The target is a sulfurtransferase of the TusA family from Rhodospirillales, or possibly one domain of it. Its binding site combines a helical face, part nonpolar and part charged, with neighboring strands and a loop.

Target sequence: MVNRLEQGIETDPELFLDISAEVCPLTFVRTKLLIESMKPGQTAEIRLRGSEPLRNVPRAVSGLGHTVLSLSAEPSTTDRAGTHRLRIRKRTE

Starting binder, a 120-residue nanobody: EVQLVESGGGVVQPGGSLRLSCAASGFDISSNILYWYRQAAGIERELIAAITISGSTYYVDSVKGRFTISRDNSENTMYLQMNSLRAEDTGLYYCATDILQGSRSLTMYWGQGTLVTVSS

Computed backbone of the complex, before any changes:
């Protein structure tokens, strides 16, 4: 018998935040503020764009001890600095 | 219904002070991140201060030491104390918050803004 939790049943709702209209350092600030409001182990998807946020925001998430789950370009974007979806998980303590 | 109503804007001379208020209804400010943004003519709206659910605060460098964000949960009201005002602080000041819509999407709600004019 397969464990239901291992079959991909989400335990917490994944939040979504769009910061694609923000510029650094505000992209980092809004990401940090989001994480502070999240529960341990909770996931969030962040919509962001621009070469600096795409480099700095995932690095800042990892630097704070949280997990970067994925960073994927949106299907409609062909620009390397275009809009992406970043998924993160807040660390447990 | 979620509403945010700013007040306290006005005309002051450089070096002066103002205290902005943001009265919230339809949600509990103690359970939400709260923001102050400002918009000067010809510039996109910018985040200038925030207060987290735990009470931690953030300020952009241009206002650090001059502006203080605070809240009064019993009045469901957030404040921005602005001291040592400069001409470049002139603009429309908005309060904002992220509200969970549906199961997972955070939607930003905005007030209508209050005008601050710093001129000699």
């Amino acid at each position: 018998m397969v464990n239901r939790l291992e079959q991909g049943i989400e335990t917490d709702p994944e939040l979504f935040l769009d910061i694609s209209a923000e510029v650094c350092p505000l992209t980092f600030v809004r990401t940090k503020l989001l994480i502070e409001s999240m529960k341990p182990g909770q996931t969030a998807e962040i919509r962001l764009r621009g070469s600096e946020p795409l480099r700095n925001v995932p690095r800042a998430v990892s630097g704070l001890g949280h997990t970067v789950l994925s960073l994927s370009a949106e299907p409609s974007t062909t620009d390397r600095a275009g809009t992406h979806r970043l998924r993160i998980r807040k660390r447990t303590e | 219904e979620v509403q945010l109503v700013e007040s306290g804007g006005g005309v002051v001379q450089p070096g002066g002070s103002l205290r902005l208020s943001c009265a919230a209804s339809g949600f509990d400010i103690s359970s939400n991140i709260l923001y102050w943004y400002r918009q000067a003519a010809g510039i996109e709206r910018e985040l200038i201060a925030a207060i987290t659910i735990s009470g931690s605060t953030y300020y952009v460098d241009s206002v650090k030491g001059r502006f203080t964000i605070s809240r009064d949960n019993s009045e469901n009201t957030m404040y921005l104390q602005m001291n040592s005002l400069r001409a470049e602080d002139t603009g429309l000041y908005y309060c904002a918050t992220d509200i969970l819509q549906g199961s997972r999407s955070l939607t930003m709600y905005w007030g209508q803004g209050t005008l601050v004019t710093v001129s000699s």

None of these binders has been made or assayed; all structures and outcomes are computed. Numbering is sequential along each chain, not by an antibody scheme.

In the starting model, binder Ile33, Leu47, Ala50, Ile53 and Tyr58 cover the target's helical residues Leu26, Val29, Leu33 and Ser37. In the binder's CDR3 loop, Asp98 pairs with target Arg30 and Arg104 with target Glu14, while Arg104 and Leu106 make backbone hydrogen bonds to target Phe16. Each candidate is compared with the incumbent, the best design so far.

Does threonine in place of the binder's Ile53 weaken or strengthen its grip?

Result: It strengthens the predicted grip, and this candidate becomes the incumbent. In CDR2, isoleucine rests against target Ser37, whereas threonine holds no steady contact; elsewhere, binder Tyr35 settles against target Arg30. A smaller, polar side chain may be better suited beside a serine.

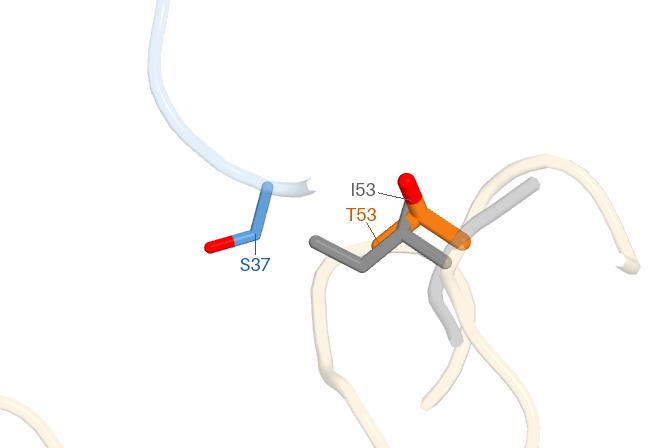
Threonine in place of Ile53 near target Ser37, with the old side chain gray, the new one orange and the target residue blue. In every panel, a dashed line is a polar contact in that particular model; only those that persist from model to model count as bonds in the text.

With glycine in place of binder Arg104 and leucine in place of Met108, does binding go down?

Result: Yes, predicted binding falls sharply. In the incumbent, Arg104 lies against target Phe16, bonds to its backbone and now forms a salt bridge with target Glu45, while Met108 grazes target Arg30. The candidate cannot be placed reliably, and the effects of the two CDR3 swaps are not separated here.

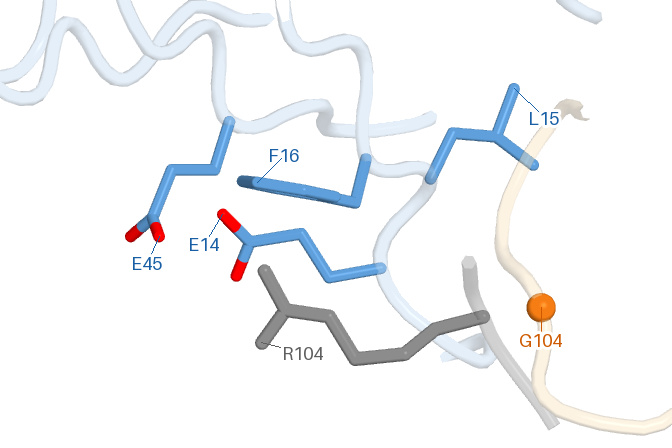
Glycine in place of Arg104, with target Glu14, Leu15, Phe16 and Glu45.

What happens with aspartate in place of binder Ser56 and glutamine in place of Arg104?

Result: Binding is predicted to get much weaker. No dependable pose emerges, but the old contacts suggest two costs. Ser56 in CDR2 brushes target Glu36, which could repel an aspartate, and neutral glutamine cannot keep the salt bridge to target Glu45.

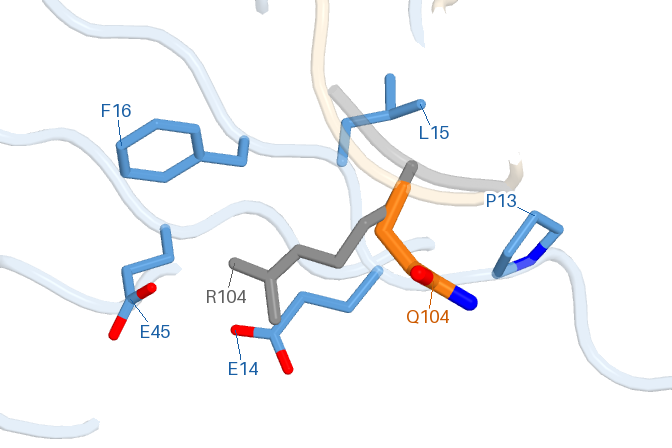
Glutamine in place of Arg104, laid onto the earlier pose beside target Glu14, Phe16 and Glu45.

True or false: glycine in place of binder Arg104, on its own, strengthens binding.

Result: False; modelled binding gets weaker. Glycine has no side chain to cover target Phe16 or pair with target Glu45, and it may loosen the loop. This is inference, since the candidate's position on the target is uncertain.

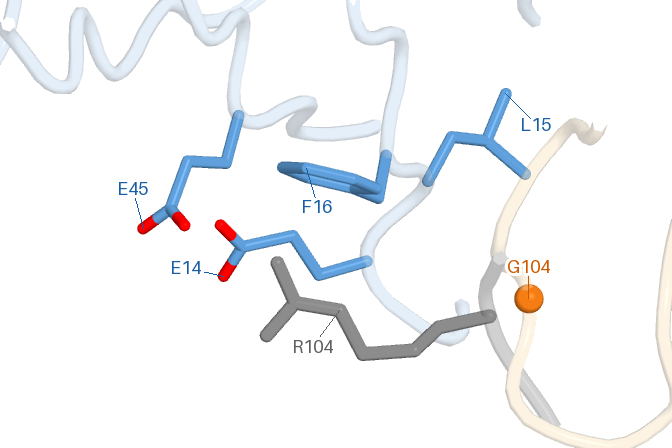
Glycine in place of Arg104, near target Glu14, Leu15, Phe16 and Glu45.

Do valine in place of binder Arg104 and isoleucine in place of Ser105 loosen or tighten the grip?

Result: They loosen the predicted grip. Ser105 only skims target Phe16, so a larger side chain might add contact, but valine gives up the charge that pairs with target Glu45. Without a trustworthy pose, neither effect can be confirmed.

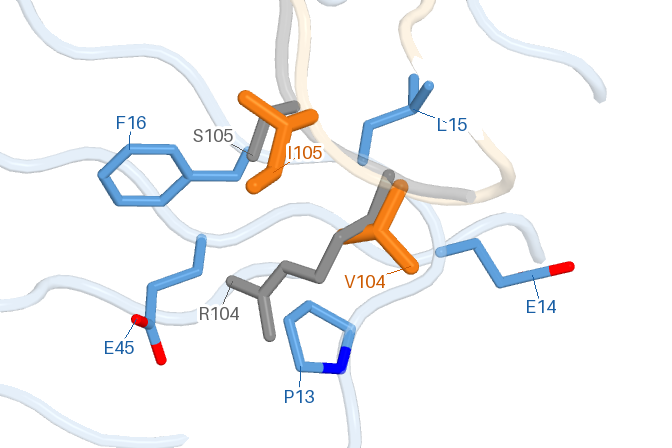
Valine in place of Arg104 and isoleucine in place of Ser105, with target Leu15, Phe16 and Glu45.

Does binding drop with lysine in place of the binder's Ala50?

Result: Yes, it is predicted to drop steeply. This small CDR2 residue lightly touches target Leu33. The candidate finds no convincing placement, plausibly because a long, charged side chain fits poorly against that nonpolar part of the helix.

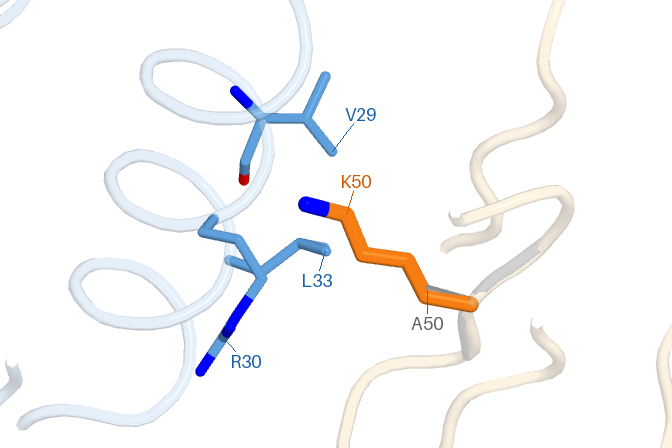
Lysine in place of Ala50, laid onto the earlier pose beside target Val29, Arg30 and Leu33.

What follows from aspartate in place of binder Thr52 and isoleucine in place of Leu106?

Result: Computed binding gets far weaker. Thr52 sits against target Glu36, and Leu106 contacts target Leu15 while bonding to the backbone of target Phe16. Aspartate could bring charge repulsion, and isoleucine's branch near the backbone could disturb that bond. With no reliable pose, neither swap can be singled out.

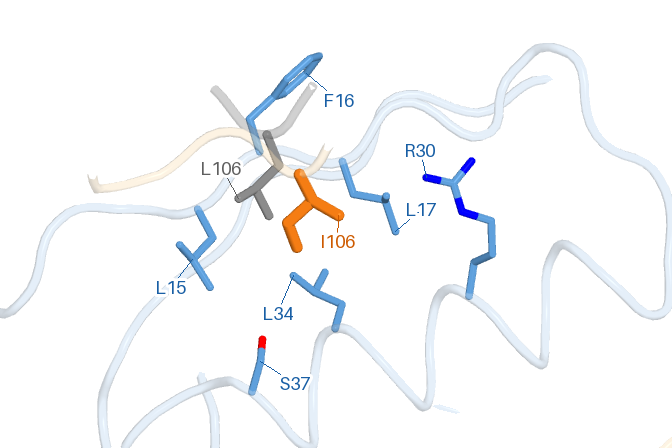
Isoleucine in place of Leu106, with target residues including Leu15, Phe16 and Leu17.

True or false: isoleucine in place of binder Asp98, with histidine in place of Arg104, improves binding.

Result: False; binding is expected to be much weaker. The swaps remove the binder's half of two salt bridges, to target Arg30 and Glu45 respectively. Isoleucine is nonpolar and histidine mostly neutral, so lost charge pairing is a likely cause, though the pose is unresolved.

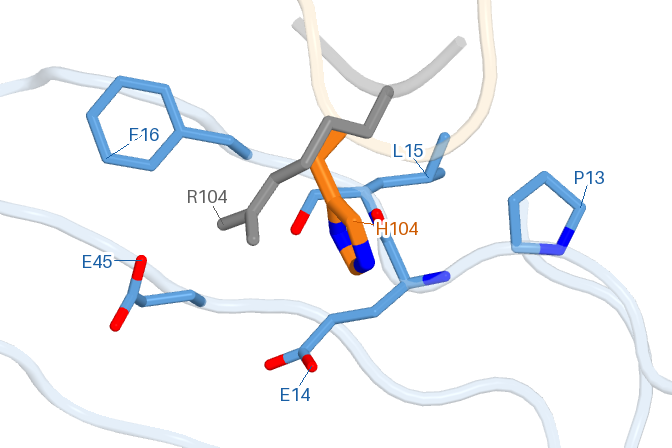
Histidine in place of Arg104, laid onto the earlier pose near target Glu14, Phe16 and Glu45.

Does isoleucine in place of binder Ser54 weaken or strengthen the grip?

Result: Neither; the predicted grip is essentially unchanged, and the incumbent stays. Serine at this CDR2 position has no lasting contact, and isoleucine only just reaches target Glu36. Binder Ala50 and Thr52 gain contact with target Leu33, without evident benefit.

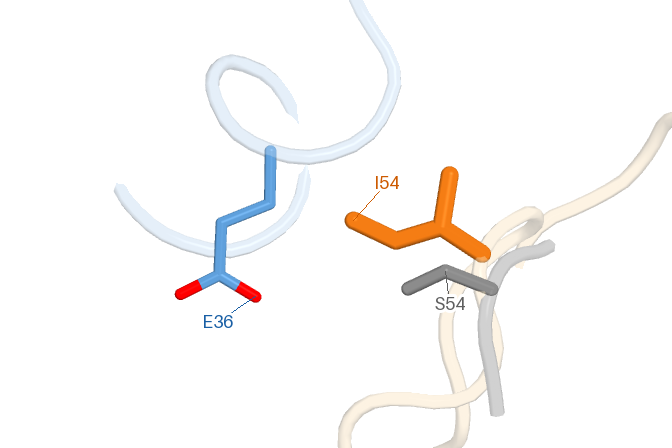
Isoleucine in place of Ser54, beside target Glu36.

With glycine in place of binder Arg104 and arginine in place of Met108, does binding decline?

Result: Yes, modelled binding declines greatly. The side chain that engages target Phe16 and Glu45 is gone, and a positive charge appears at a position bordering target Arg30. Repulsion may add to the loss, but no firm pose is available to show it.

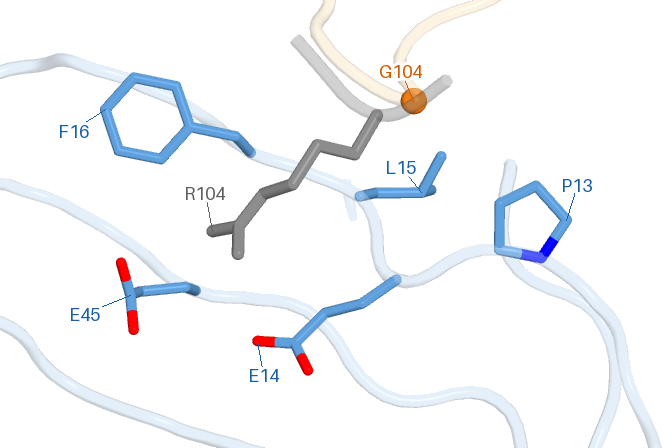
Glycine in place of Arg104, with target Pro13 through Phe16 and Glu45.

What happens with isoleucine in place of binder Ser54 and threonine in place of Ser105?

Result: Predicted binding improves, and both swaps pass into the new incumbent. Position 54 has no steady contact before or after, while Thr105 rests against target Phe16, which serine only brushed. Since Ile54 alone changes little, threonine's extra methyl group probably helps, although the swaps could act together.

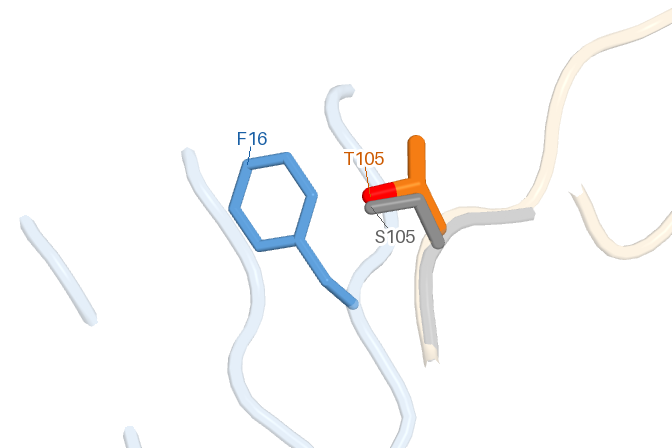
Threonine in place of Ser105, beside target Phe16.

True or false: asparagine in place of the binder's Leu34 strengthens binding.

Result: True, computed binding improves, and the swap is carried forward. Neither residue at this CDR1 position holds a contact with the target. Elsewhere, binder Thr52 meets target Leu33 and binder Thr53 gains a hydrogen bond to target Ser37, while binder Arg104 loses one to the backbone of target Glu14. The benefit seems indirect, perhaps a shift in how the loops sit.

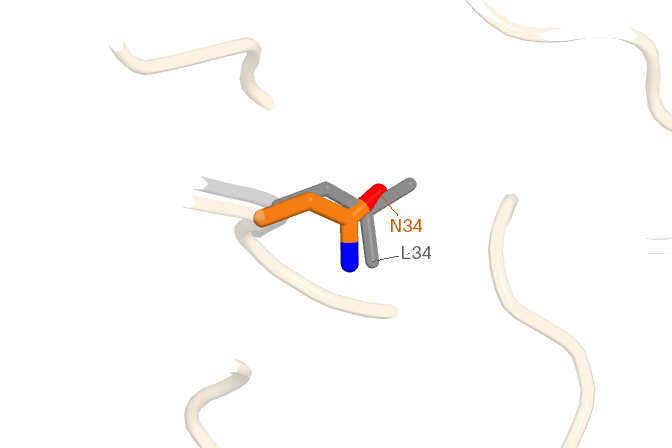
Asparagine in place of binder Leu34, with no target residue near enough to draw.

In this new incumbent, does glycine in place of Arg104 weaken or strengthen the grip?

Result: It greatly weakens the predicted grip. Glycine keeps the backbone hydrogen bond to target Phe16 but loses the packing there and the salt bridge to target Glu45. Binder Tyr35 also loses its hydrogen bond and packing with target Arg30. Arginine's contacts apparently outweigh the cost of lying near the target's positive Arg85.

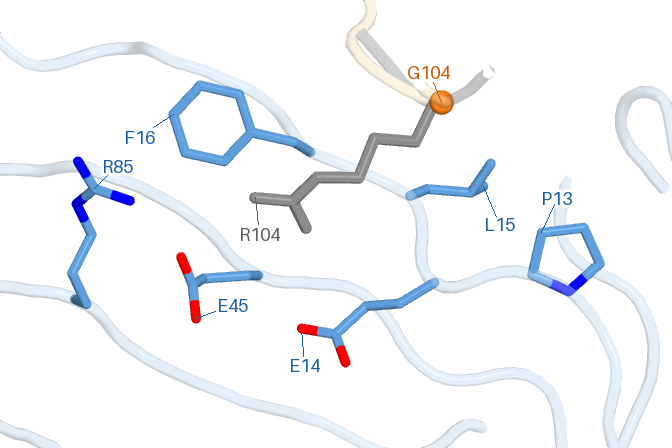
Glycine in place of Arg104, with target residues including Phe16, Glu45 and Arg85.

Does binding go down with arginine in place of binder Met108 alone?

Result: Yes, it goes far down in the prediction. Methionine makes only glancing contact with target Arg30, whereas arginine puts a second positive charge close to it. Binder Tyr35 loses its hold on that same target residue, suggesting that repulsion unsettles the neighboring contacts too.

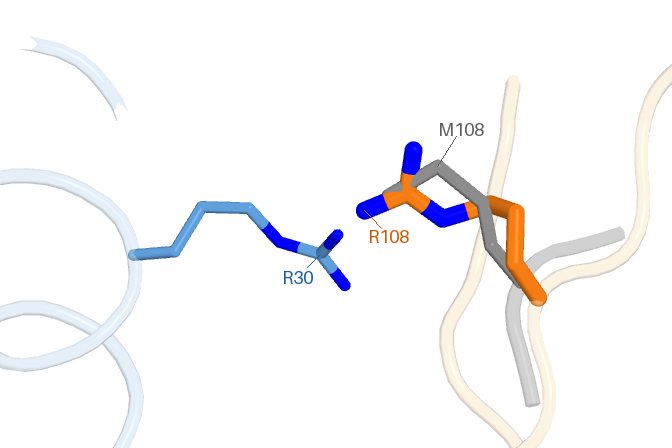
Arginine in place of Met108, beside target Arg30.

What does aspartate in place of binder Ser56 do by itself?

Result: Modelled binding gets much weaker. Serine's hydrogen bond to target Glu36 gives way to two negative charges side by side. The likely repulsion seems to spread its effects: binder Thr52 loses contact with target Leu33, binder Thr53 its hydrogen bond to target Ser37, and binder Arg104 its packing against target Phe16.

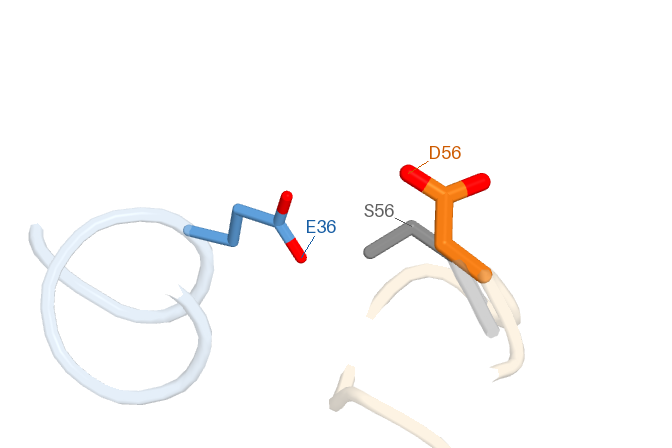
Aspartate in place of Ser56, beside target Glu36.

True or false: valine in place of binder Arg104 strengthens binding.

Result: False; predicted binding gets weaker. Valine keeps the backbone bond to target Phe16 and adds contact with target Leu15. It gives up the packing against Phe16 and the salt bridge to target Glu45, and binder Thr53 loses its hydrogen bond to target Ser37. The new nonpolar contact appears to repay only part of the loss.

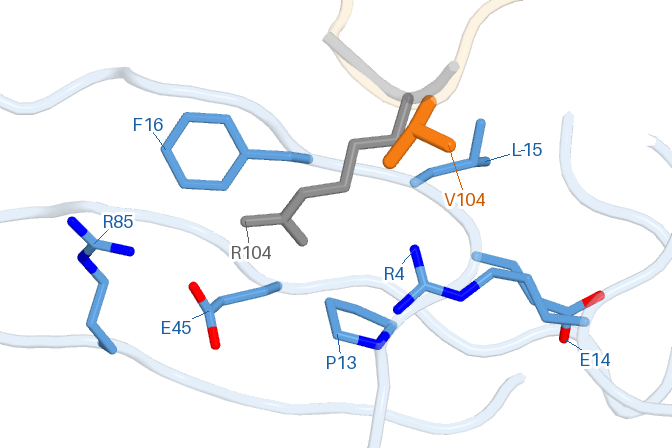
Valine in place of Arg104, with target residues including Leu15, Phe16, Glu45 and Arg85.

Does tryptophan in place of binder Tyr35 loosen or tighten the grip?

Result: It loosens the computed grip. This CDR1 tyrosine both lies against target Arg30 and hydrogen-bonds to it. Tryptophan keeps the packing and reaches target Leu33, but the hydrogen bond disappears, as does binder Ala50's contact with Leu33. Tyrosine's hydroxyl and smaller ring probably suit this space better.

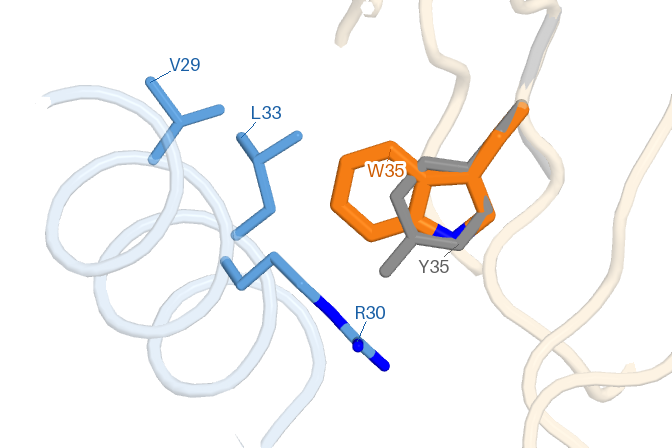
Tryptophan in place of Tyr35, with target Val29, Arg30 and Leu33.

The best design overall carries asparagine in place of Leu34, threonine in place of Ile53, isoleucine in place of Ser54 and threonine in place of Ser105. It is predicted to bind far better than the starting nanobody, with moderate confidence in the modelled interface.

Final sequence: EVQLVESGGGVVQPGGSLRLSCAASGFDISSNINYWYRQAAGIERELIAAITTIGSTYYVDSVKGRFTISRDNSENTMYLQMNSLRAEDTGLYYCATDILQGSRTLTMYWGQGTLVTVSS

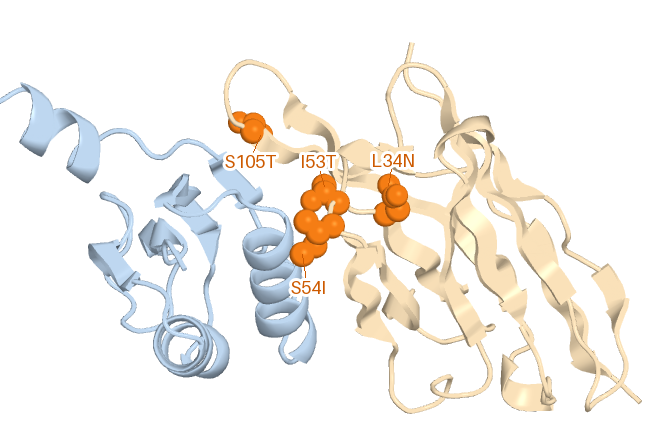
The whole final complex, with the target pale blue, the binder pale orange and the side chains that differ from the start as orange spheres.

Along the target's strands, the predictions favor a CDR3 that bonds to the backbone of target Phe16 through binder positions 104 and 106, with threonine at 105 resting against that phenylalanine. They favor arginine at 104, which both covers Phe16 and pairs with target Glu45; every candidate replacing it fares worse.

On the helical face, the favored binder meets target Arg30 with an acidic Asp98 and a hydrogen-bonding Tyr35. Binder Ile33, Leu47, Ala50, Thr52 and Tyr58 supply nonpolar surface for target Leu26, Val29 and Leu33, while the small hydroxyl-bearing Thr53 and Ser56 bond to target Ser37 and Glu36. Away from direct contact, asparagine is preferred to leucine at binder position 34, and position 54 accepts serine or isoleucine.

The predictions argue against a negative charge at binder position 56 beside target Glu36, a positive charge at 108 beside target Arg30, a long charged side chain at 50, and a bulkier ring without the hydroxyl at 35.